Interviewer: What is the target?

Designer: A DUF4180 domain-containing protein from Shinella kummerowiae, possibly just one domain of it. The site is a largely helical surface with neighbouring loops, and the binder is an antibody Fv.

Interviewer: The target sequence is MDWIDMGGTKVLLLPVKGPQITTEADGNDVIGEAFSVEAELIAIPVERLGSSFLRLETRLAGTIFQKFVNYHLRCAIIGDIAPLLEGSKALRDFVRETNKGRSIWFVDDLDGLRAKLAREKA

The starting Fv is VH: EVQLQQSGPELVKPGASVKISCKASGYTSTYYFINWMKQSPEKSLEWIGEIEVDTGETTDNQKFKAKATLTVDKSSSTAYMQLKSLTSEDSAVYYCARTPRVYWGQGTSVTVSS VL: DIVLTQSPASLAVSLGQRATISCRASESVSGDDDHIYQWYQQKPGQPPKVLIYAVSFLASGVPARFSGSGSGTDFSLNIHPVEEDDIAMYFCQQISEKLTTFGGGTKLEIK

Predicted complex (target, then binder):
């Protein structure tokens, strides 16, 4: 079980290499892993996302993120999604609004996640 | 390690108010929620609402919105539920519970008698 | 509001056999499988204890003889083999964005 402490926040860091999240059942498996290590936040590298995940018409991201929210599990998507953002105004709007909250974040790297968490605790 | 300690039993008259406390200890994180549940004598469970300890923000079951008020004092890690305008239908055991990691307090018996 | 109907209300099972408890939701929320179903055990004089998160994931310290399954509006808790320590009330729980509800409970006894 790969978790790290980020300034008092227990973070489940999914490995960059591993099964892609392509179904709702894959999201349930991530939730189960988070509970097994008692994580507060799940860090998911963009490499773990299947090609359909951030296509909003599939509703996959929305469904999985809502499950995280319902369980009060926080989530950060780690990595560069600029190419996807350039191709979708709906995705740009979604990421911008979601980043205003504290439940689901899109950040470039782990240092960015650490910085957001540190700013929140100040 | 993780503990939720609730205040003791309450015996009160109709029309009165009661404030139940739920003190959390053994936590390393400040990101959690305290949920409140009512368990009637016939064992049915009802969710009253929850409060985020860090912000004081609540999500309330509309059925209980006029009956219960949830608050938190994060400096003492203590959540409170105030029940007002008590009637015999409010006689129950009330639980607090932490989420997302689920731990329940021991329960607080409230008896409303005329 | 989502109503959870548990069945049976009471169940008597011989030691070593299988107990199955059903939980049915009155409706599925449109366009989502984001409802979360959990199972709890409550022994006499004790608060409830979570057995299963997210339909099928055992909570820490729960024996493997407990299992959960289901989808849509139909969910079940299985106990196999049933042991004397399993005498308790069992509740299903639904969690959604705005509301959490519980089933009416199932009393498990050993016959």
């Amino acid at each position: 079980m790969d978790w790290i402490d980020m300034g008092g926040t227990k973070v489940l860091l999914l490995p960059v290499k591993g099964p892609q999240i392509t179904t709702e059942a894959d999201g349930n498996d991530v939730i189960g892993e988070a509970f097994s290590v008692e994580a507060e936040l799940i860090a998911i590298p963009v490499e773990r996302l299947g090609s359909s995940f951030l296509r909003l018409e599939t509703r996959l991201a929305g469904t999985i993120f809502q499950k995280f929210v319902n369980y009060h599990l926080r989530c950060a998507i780690i990595g560069d999604i600029a190419p996807l953002l350039e191709g979708s105004k709906a995705l740009r709007d979604f990421v911008r609004e979601t980043n205003k909250g504290r439940s689901i974040w899109f950040v470039d790297d782990l240092d960015g996640l650490r910085a957001k968490l540190a700013r929140e605790k100040a | 390690e993780v503990q939720l300690q609730q205040s003791g039993p309450e015996l009160v008259k109709p029309g009165a108010s009661v404030k139940i406390s739920c003190k959390a200890s053994g936590y390393t994180s400040t990101y959690y929620f305290i949920n409140w549940m009512k368990q009637s004598p016939e064992k049915s469970l009802e969710w009253i609402g929850e409060i985020e300890v860090d912000t004081g923000e609540t999500t309330d079951n509309q059925k209980f919105k006029a009956k219960a008020t949830l608050t938190v004092d994060k400096s003492s890690s203590t959540a409170y539920m105030q029940l007002k305008s008590l009637t015999s239908e409010d006689s129950a055991v009330y639980y607090c519970a932490r989420t997302p990691r689920v731990y329940w307090g021991q329960g607080t018996s409230v008896t409303v008698s005329s | 509001d989502i109503v959870l109907t548990q069945s049976p209300a009471s169940l008597a099972v011989s030691l070593g056999q299988r107990a199955t408890i059903s939980c049915r939701a009155s409706e599925s929320v449109s366009g989502d499988d984001d409802h979360i179903y959990q199972w709890y055990q409550q022994k006499p004089g004790q608060p409830p204890k979570v057995l299963i998160y997210a339909v099928s994931f055992l909570a820490s310290g729960v024996p493997a003889r407990f299992s959960g399954s289901g989808s849509g509006t139909d969910f079940s808790l299985n106990i196999h083999p049933v042991e004397e320590d399993d005498i308790a009330m069992y509740f299903c729980q639904q969690i959604s964005e705005k509301l959490t509800t519980f089933g009416g409970g199932t009393k498990l006894e050993i016959k």

How should I read the residues and results?

Designer: H: and L: mark the binder's heavy and light chains, and unprefixed residues are the target's. Numbering runs sequentially along each chain. All structures and changes in binding are predictions, not measurements. Each round is compared with the working design, the best so far.

Interviewer: The first swap is H:p.Thr99Met in CDR-H3, where threonine only grazes His72. What happens?

Designer: It ranks worse. Methionine reaches both Tyr71 and His72, but L:Phe57 loses contact with Asn28 and Asp29, so the local gain may cost fit elsewhere.

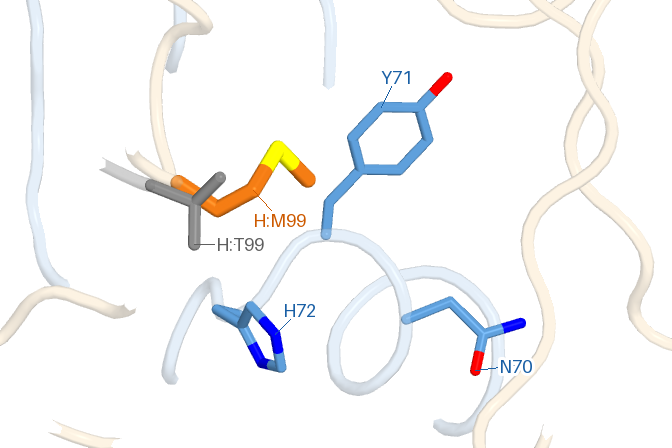
H:p.Thr99Met beside Asn70, Tyr71 and His72, with the old side chain gray, the new one orange and target residues blue. Throughout, dashed lines are the polar contacts of just the one model drawn; only those that persist from model to model count as bonds in the text.

Interviewer: What about H:p.Phe33Tyr? That CDR-H1 ring rests against His72.

Designer: Predicted binding is reduced. Tyrosine keeps the contact, but its hydroxyl finds no hydrogen-bond partner on the target and may be costly to bury.

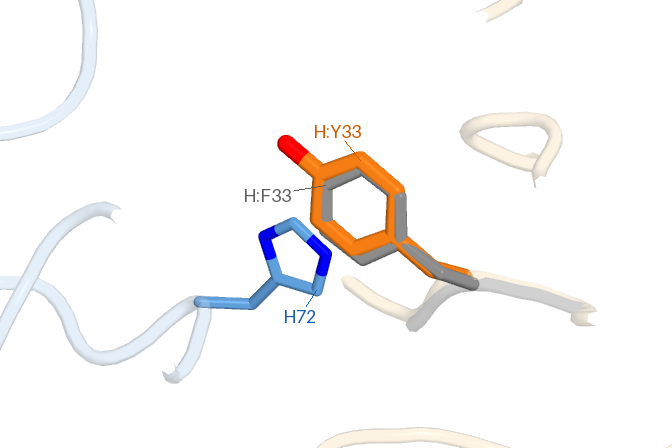
H:p.Phe33Tyr with His72.

Interviewer: In CDR-L2, L:Phe57 lies against Asn28, Asp29 and Gly32. How does L:p.Phe57Ile fare?

Designer: It is predicted to be beneficial and enters the working design. Isoleucine only brushes those residues. Elsewhere, H:Tyr103 gains a hydrogen bond to Glu38, and L:Glu97 bonds to Gln66 and meets Val69, although the H:Asp54 salt bridge to Arg102 goes. Perhaps a smaller side chain lets the Fv settle better against this helix.

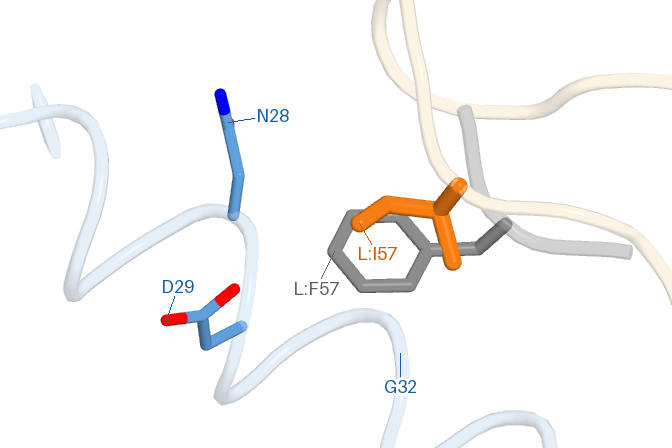
L:p.Phe57Ile with Asn28, Asp29 and Gly32.

Interviewer: The framework residue L:Tyr53 now touches Phe35 and Tyr71. What does L:p.Tyr53Leu do?

Designer: It underperforms in silico. Leucine retains Phe35 but misses Tyr71, and L:Glu97 fits less closely against Gln66. Hydrophobicity alone seems insufficient here.

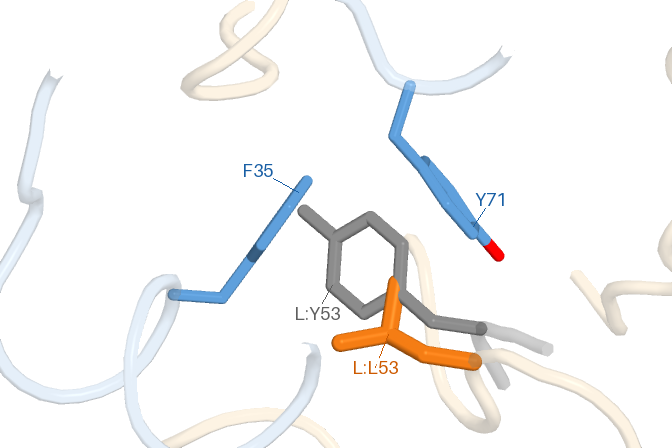
L:p.Tyr53Leu with Phe35 and Tyr71.

Interviewer: H:p.Thr99Met returns, now alongside L:Ile57. The threonine still has only a glancing contact with His72.

Designer: This time it ranks better and is carried forward. The long, flexible methionine again lies against Tyr71 and His72, while L:Asp34 leaves Gln66. Only L:57 differs from the earlier attempt, suggesting that isoleucine there allows a fit that phenylalanine hinders.

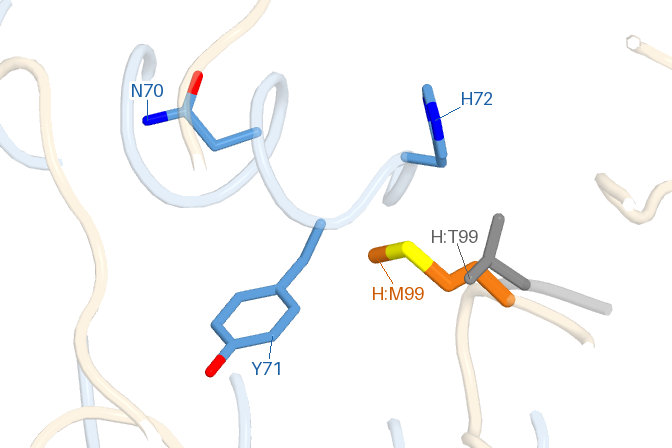
H:p.Thr99Met with Asn70, Tyr71 and His72.

Interviewer: And L:p.Tyr53Asn, putting a small amide where the ring meets Phe35 and Tyr71?

Designer: It is predicted to be neutral, so the working design keeps tyrosine. Asparagine holds only Phe35; L:Asp34 regains Gln66, and H:Tyr103 loosens against Glu38. Since leucine also loses Tyr71, that loss alone cannot explain its penalty.

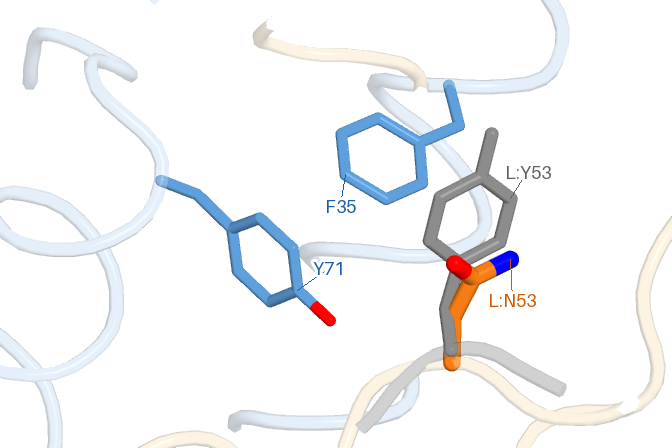
L:p.Tyr53Asn with Phe35 and Tyr71.

Interviewer: The next round combines H:p.Phe33Tyr, L:p.Tyr53Thr and L:p.Ile57Ser. The old residues touch His72, the Phe35 and Tyr71 pair, and Asn28, respectively.

Designer: Predicted binding is greatly reduced. H:Tyr33 keeps His72, L:Thr53 keeps only Phe35, and L:Ser57 just skims Gly32. The pose shifts, breaking the H:Arg98 salt bridge to Glu38 and the hydrogen bonds from H:Tyr31 and H:Arg101 to the backbones of His72 and Phe35. Shrinking the light-chain side chains may remove support, but no swap can be singled out.

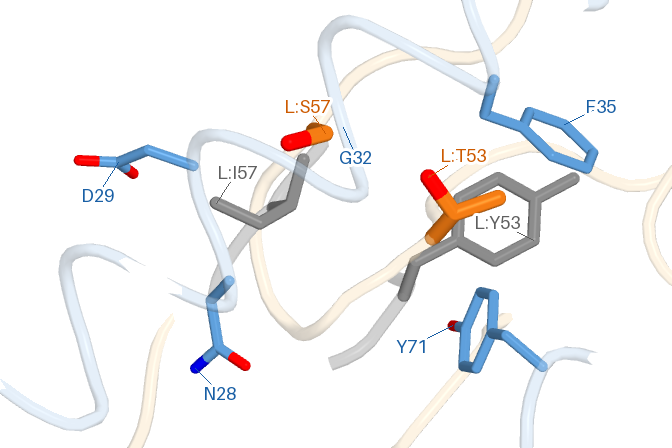
L:p.Tyr53Thr and L:p.Ile57Ser with Asn28, Asp29, Gly32, Phe35 and Tyr71.

Interviewer: What if the ring against His72 becomes aliphatic, with H:p.Phe33Leu?

Designer: That is predicted to be strongly deleterious. Leucine still touches His72, but H:Glu50 and H:Tyr31 lose their hydrogen bonds to it, and a restored H:Asp54 bridge to Arg102 does not compensate. The flat ring probably helps position the histidine for its polar partners.

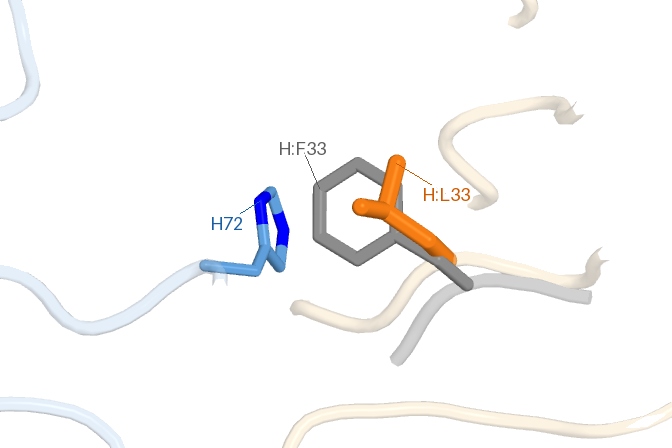
H:p.Phe33Leu with His72.

Interviewer: H:Arg98 in CDR-H3 forms a salt bridge with Glu38. What comes of H:p.Arg98Tyr?

Designer: It ranks far worse. Tyrosine makes no lasting target contact, H:Met99 leaves Tyr71, and H:Tyr31 loses its bond to the His72 backbone. The charge pair likely anchors the loop in a way a neutral ring cannot.

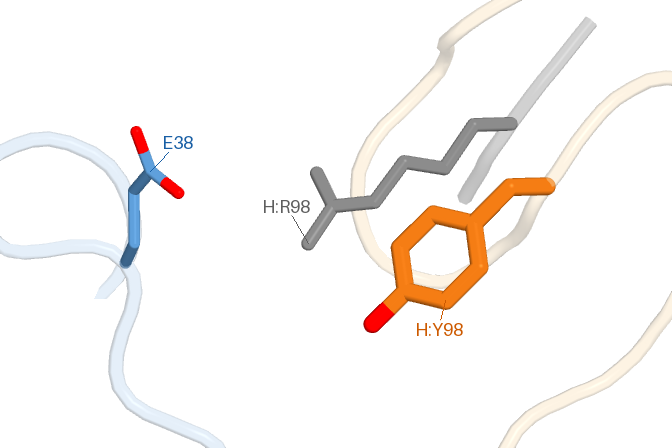
H:p.Arg98Tyr with Glu38.

Interviewer: How does L:p.Tyr53Leu do with H:Met99 present? The tyrosine still spans Phe35 and Tyr71.

Designer: It underperforms badly in silico. Leucine again keeps only Phe35. H:Pro100 now meets Phe35 too, but H:Arg101 loses its bond to that residue's backbone and H:Tyr103 lets go of Glu38. Leucine's branched shape may disturb CDR-H3 more than asparagine's flat amide does.

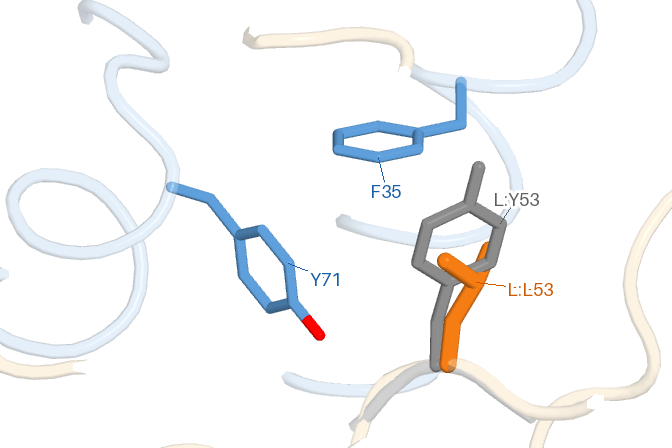
L:p.Tyr53Leu with Phe35 and Tyr71.

Interviewer: And H:p.Phe33Tyr alone in this background, again replacing the ring against His72?

Designer: It is predicted to be damaging. Tyrosine retains His72 and even adds a hydrogen bond to Arg102, so the contacts do not explain the result. An unpaired hydroxyl cannot be the whole story at this position.

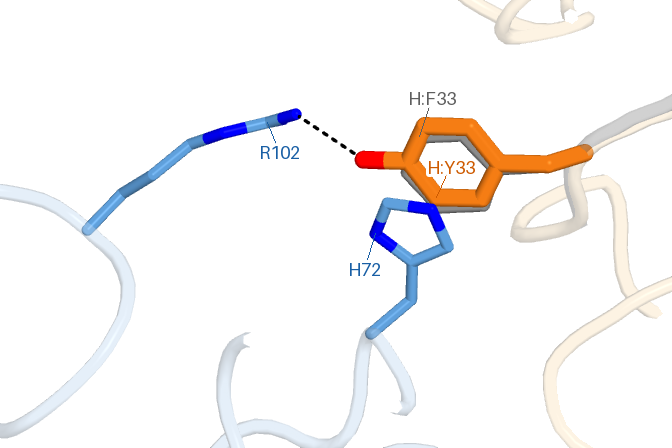
H:p.Phe33Tyr with His72 and Arg102.

Interviewer: Next come H:p.Tyr31Arg, H:p.Phe33Leu and L:p.Glu97Asp together. H:Tyr31 lies against Glu40 and Arg74 and bonds to the His72 backbone, while H:Phe33 touches His72. In CDR-L3, L:Glu97 contacts Val69 and hydrogen-bonds to Gln66 and, through backbone, Asn70.

Designer: Together they rank much worse. H:Arg31 scarcely reaches His72, and neither H:Leu33 nor L:Asp97 holds a steady contact. H:Glu50 also loses His72, and H:Glu52 loses Arg102. The leucine is unfavorable alone and probably contributes, but the other swaps' shares are unknown.

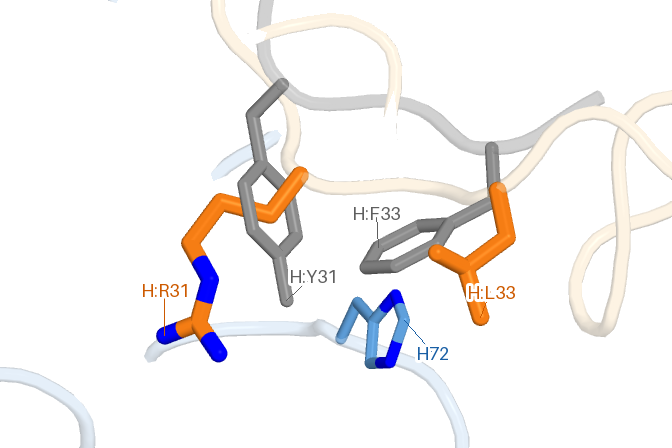
H:p.Tyr31Arg and H:p.Phe33Leu with His72, the old binder overlaid on the new pose.

Interviewer: H:Pro100 nestles against His72 and Leu73. What is the effect of H:p.Pro100Ala?

Designer: It is predicted to be severely damaging. The Fv cannot be placed reliably, so new contacts cannot be described. Proline restricts the backbone and may hold CDR-H3 in a shape that fits this target loop.

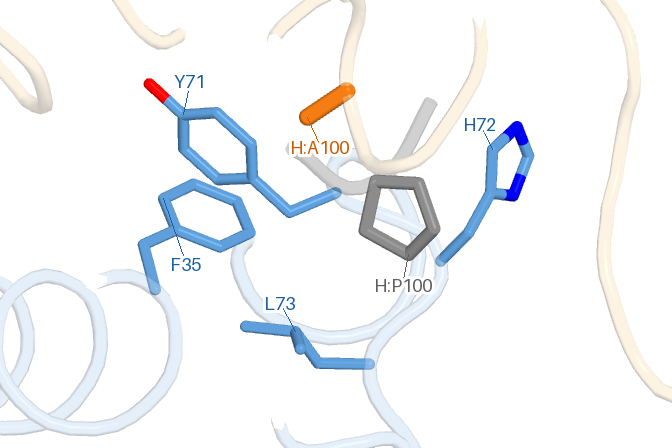
H:p.Pro100Ala with Phe35, Tyr71, His72 and Leu73.

Interviewer: In CDR-H2, H:Glu52 makes a salt bridge with Arg102. What about H:p.Glu52Tyr?

Designer: Predicted binding is sharply reduced, and the binding pose is uncertain. Removing the charge that complements Arg102, adding a bulky ring, or both could be responsible.

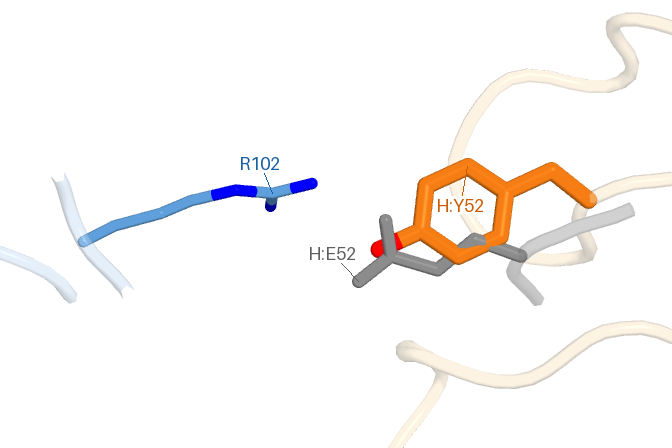
H:p.Glu52Tyr with Arg102.

Interviewer: Then H:p.Tyr31Val, in CDR-H1, replaces the residue that meets Glu40, Arg74 and the His72 backbone.

Designer: It ranks far worse, again without a dependable pose. Valine is short and has no hydroxyl, so it presumably cannot cover those long side chains while also reaching the backbone.

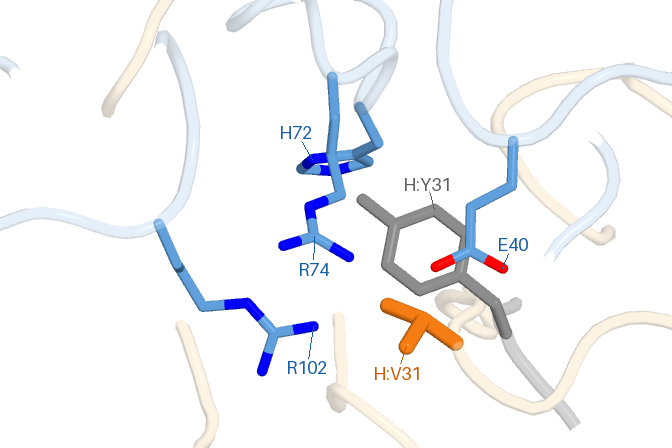
H:p.Tyr31Val with Glu40, His72, Arg74 and Arg102.

Interviewer: Another round joins H:p.Pro100Gly, L:p.Asp34Asn and L:p.Glu97Ile. The proline touches His72 and Leu73, L:Asp34 in CDR-L1 has a backbone hydrogen bond with Asn70, and L:Glu97 engages Gln66, Val69 and Asn70.

Designer: The combination is predicted to be highly deleterious. H:Gly100 merely grazes Phe35, L:Asn34 keeps the backbone bond, and L:Ile97 touches Gln66 and Asn70 without hydrogen bonds. H:Arg98 loses Glu38, and H:Tyr31 and H:Arg101 lose their bonds to the target backbone. Given the alanine result, a loosened CDR-H3 is plausible, though this round does not isolate it.

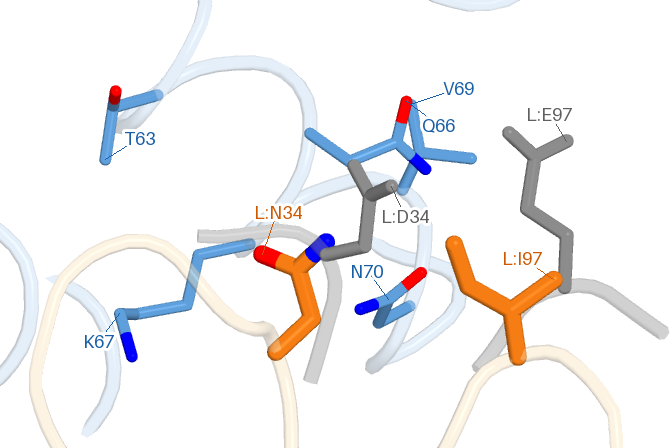
L:p.Asp34Asn and L:p.Glu97Ile with Thr63, Gln66, Lys67, Val69 and Asn70.

Interviewer: What about L:p.Asp34Gly, L:p.Ile36Val and L:p.Val55Thr? L:Asp34 has its backbone bond with Asn70, L:Ile36 lies against Lys67, Asn70 and Tyr71, and L:Val55 has no stable target contact.

Designer: This set outperforms the working design in silico and is kept. L:Gly34 preserves the backbone bond, L:Val36 keeps Lys67 and Tyr71 but releases Asn70, and L:Thr55 stays out of contact. L:Ile95 gains contact with Tyr71. A slimmer CDR-L1 may sit more comfortably against the helix, but the credit belongs to the set.

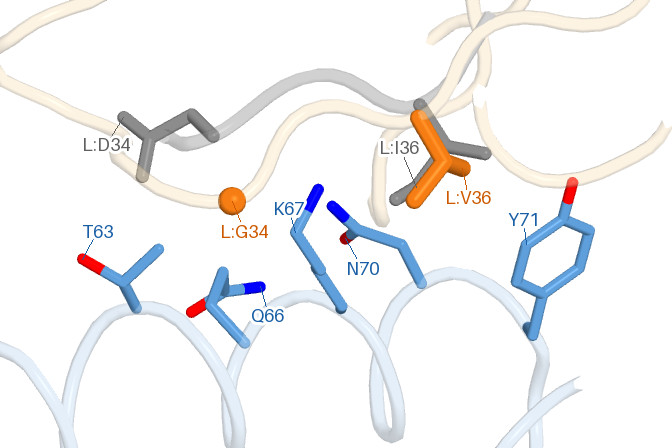
L:p.Ile36Val and L:p.Asp34Gly with Thr63, Gln66, Lys67, Asn70 and Tyr71.

Interviewer: Which design is best overall?

Designer: That one, carrying H:p.Thr99Met, L:p.Asp34Gly, L:p.Ile36Val, L:p.Val55Thr and L:p.Phe57Ile. It ranks far better than the start, and its interface is modelled with confidence.

Its sequence is VH: EVQLQQSGPELVKPGASVKISCKASGYTSTYYFINWMKQSPEKSLEWIGEIEVDTGETTDNQKFKAKATLTVDKSSSTAYMQLKSLTSEDSAVYYCARMPRVYWGQGTSVTVSS VL: DIVLTQSPASLAVSLGQRATISCRASESVSGDDGHVYQWYQQKPGQPPKVLIYATSILASGVPARFSGSGSGTDFSLNIHPVEEDDIAMYFCQQISEKLTTFGGGTKLEIK

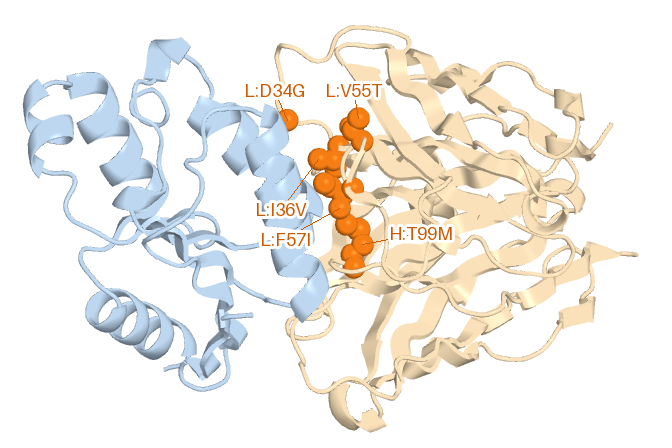
The whole final complex, with the target pale blue, the binder pale orange and side chains that differ from the start as orange spheres.

Interviewer: So what does this target want from a binder?

Designer: The predictions favor a close fit around Tyr71 and His72. His72 is enclosed by phenylalanine at H:33, proline at H:100, and hydrogen bonds from glutamate at H:50 and tyrosine at H:31. Methionine at H:99 spans both target rings, but helps only once L:57 changes from phenylalanine to isoleucine. L:Gln38, L:Val36 and L:Ile95 also meet Tyr71, while L:53 beside Phe35 takes tyrosine or, about equally, asparagine.

Around that core, the predictions favor complementary charges: arginine at H:98, accompanied by H:Arg101, for Glu38, and glutamate at H:52 for Arg102. Asn70 is held through backbone bonds involving L:34 and L:97, and smaller side chains at L:34 and L:36 are favored as a set with L:Thr55.

They argue against tyrosine or leucine at H:33, leucine at L:53, valine at H:31, losing the proline, and trading the H:52 or H:98 charge for tyrosine. An added contact does not guarantee better predicted binding, so each swap needs judging in the design that carries it.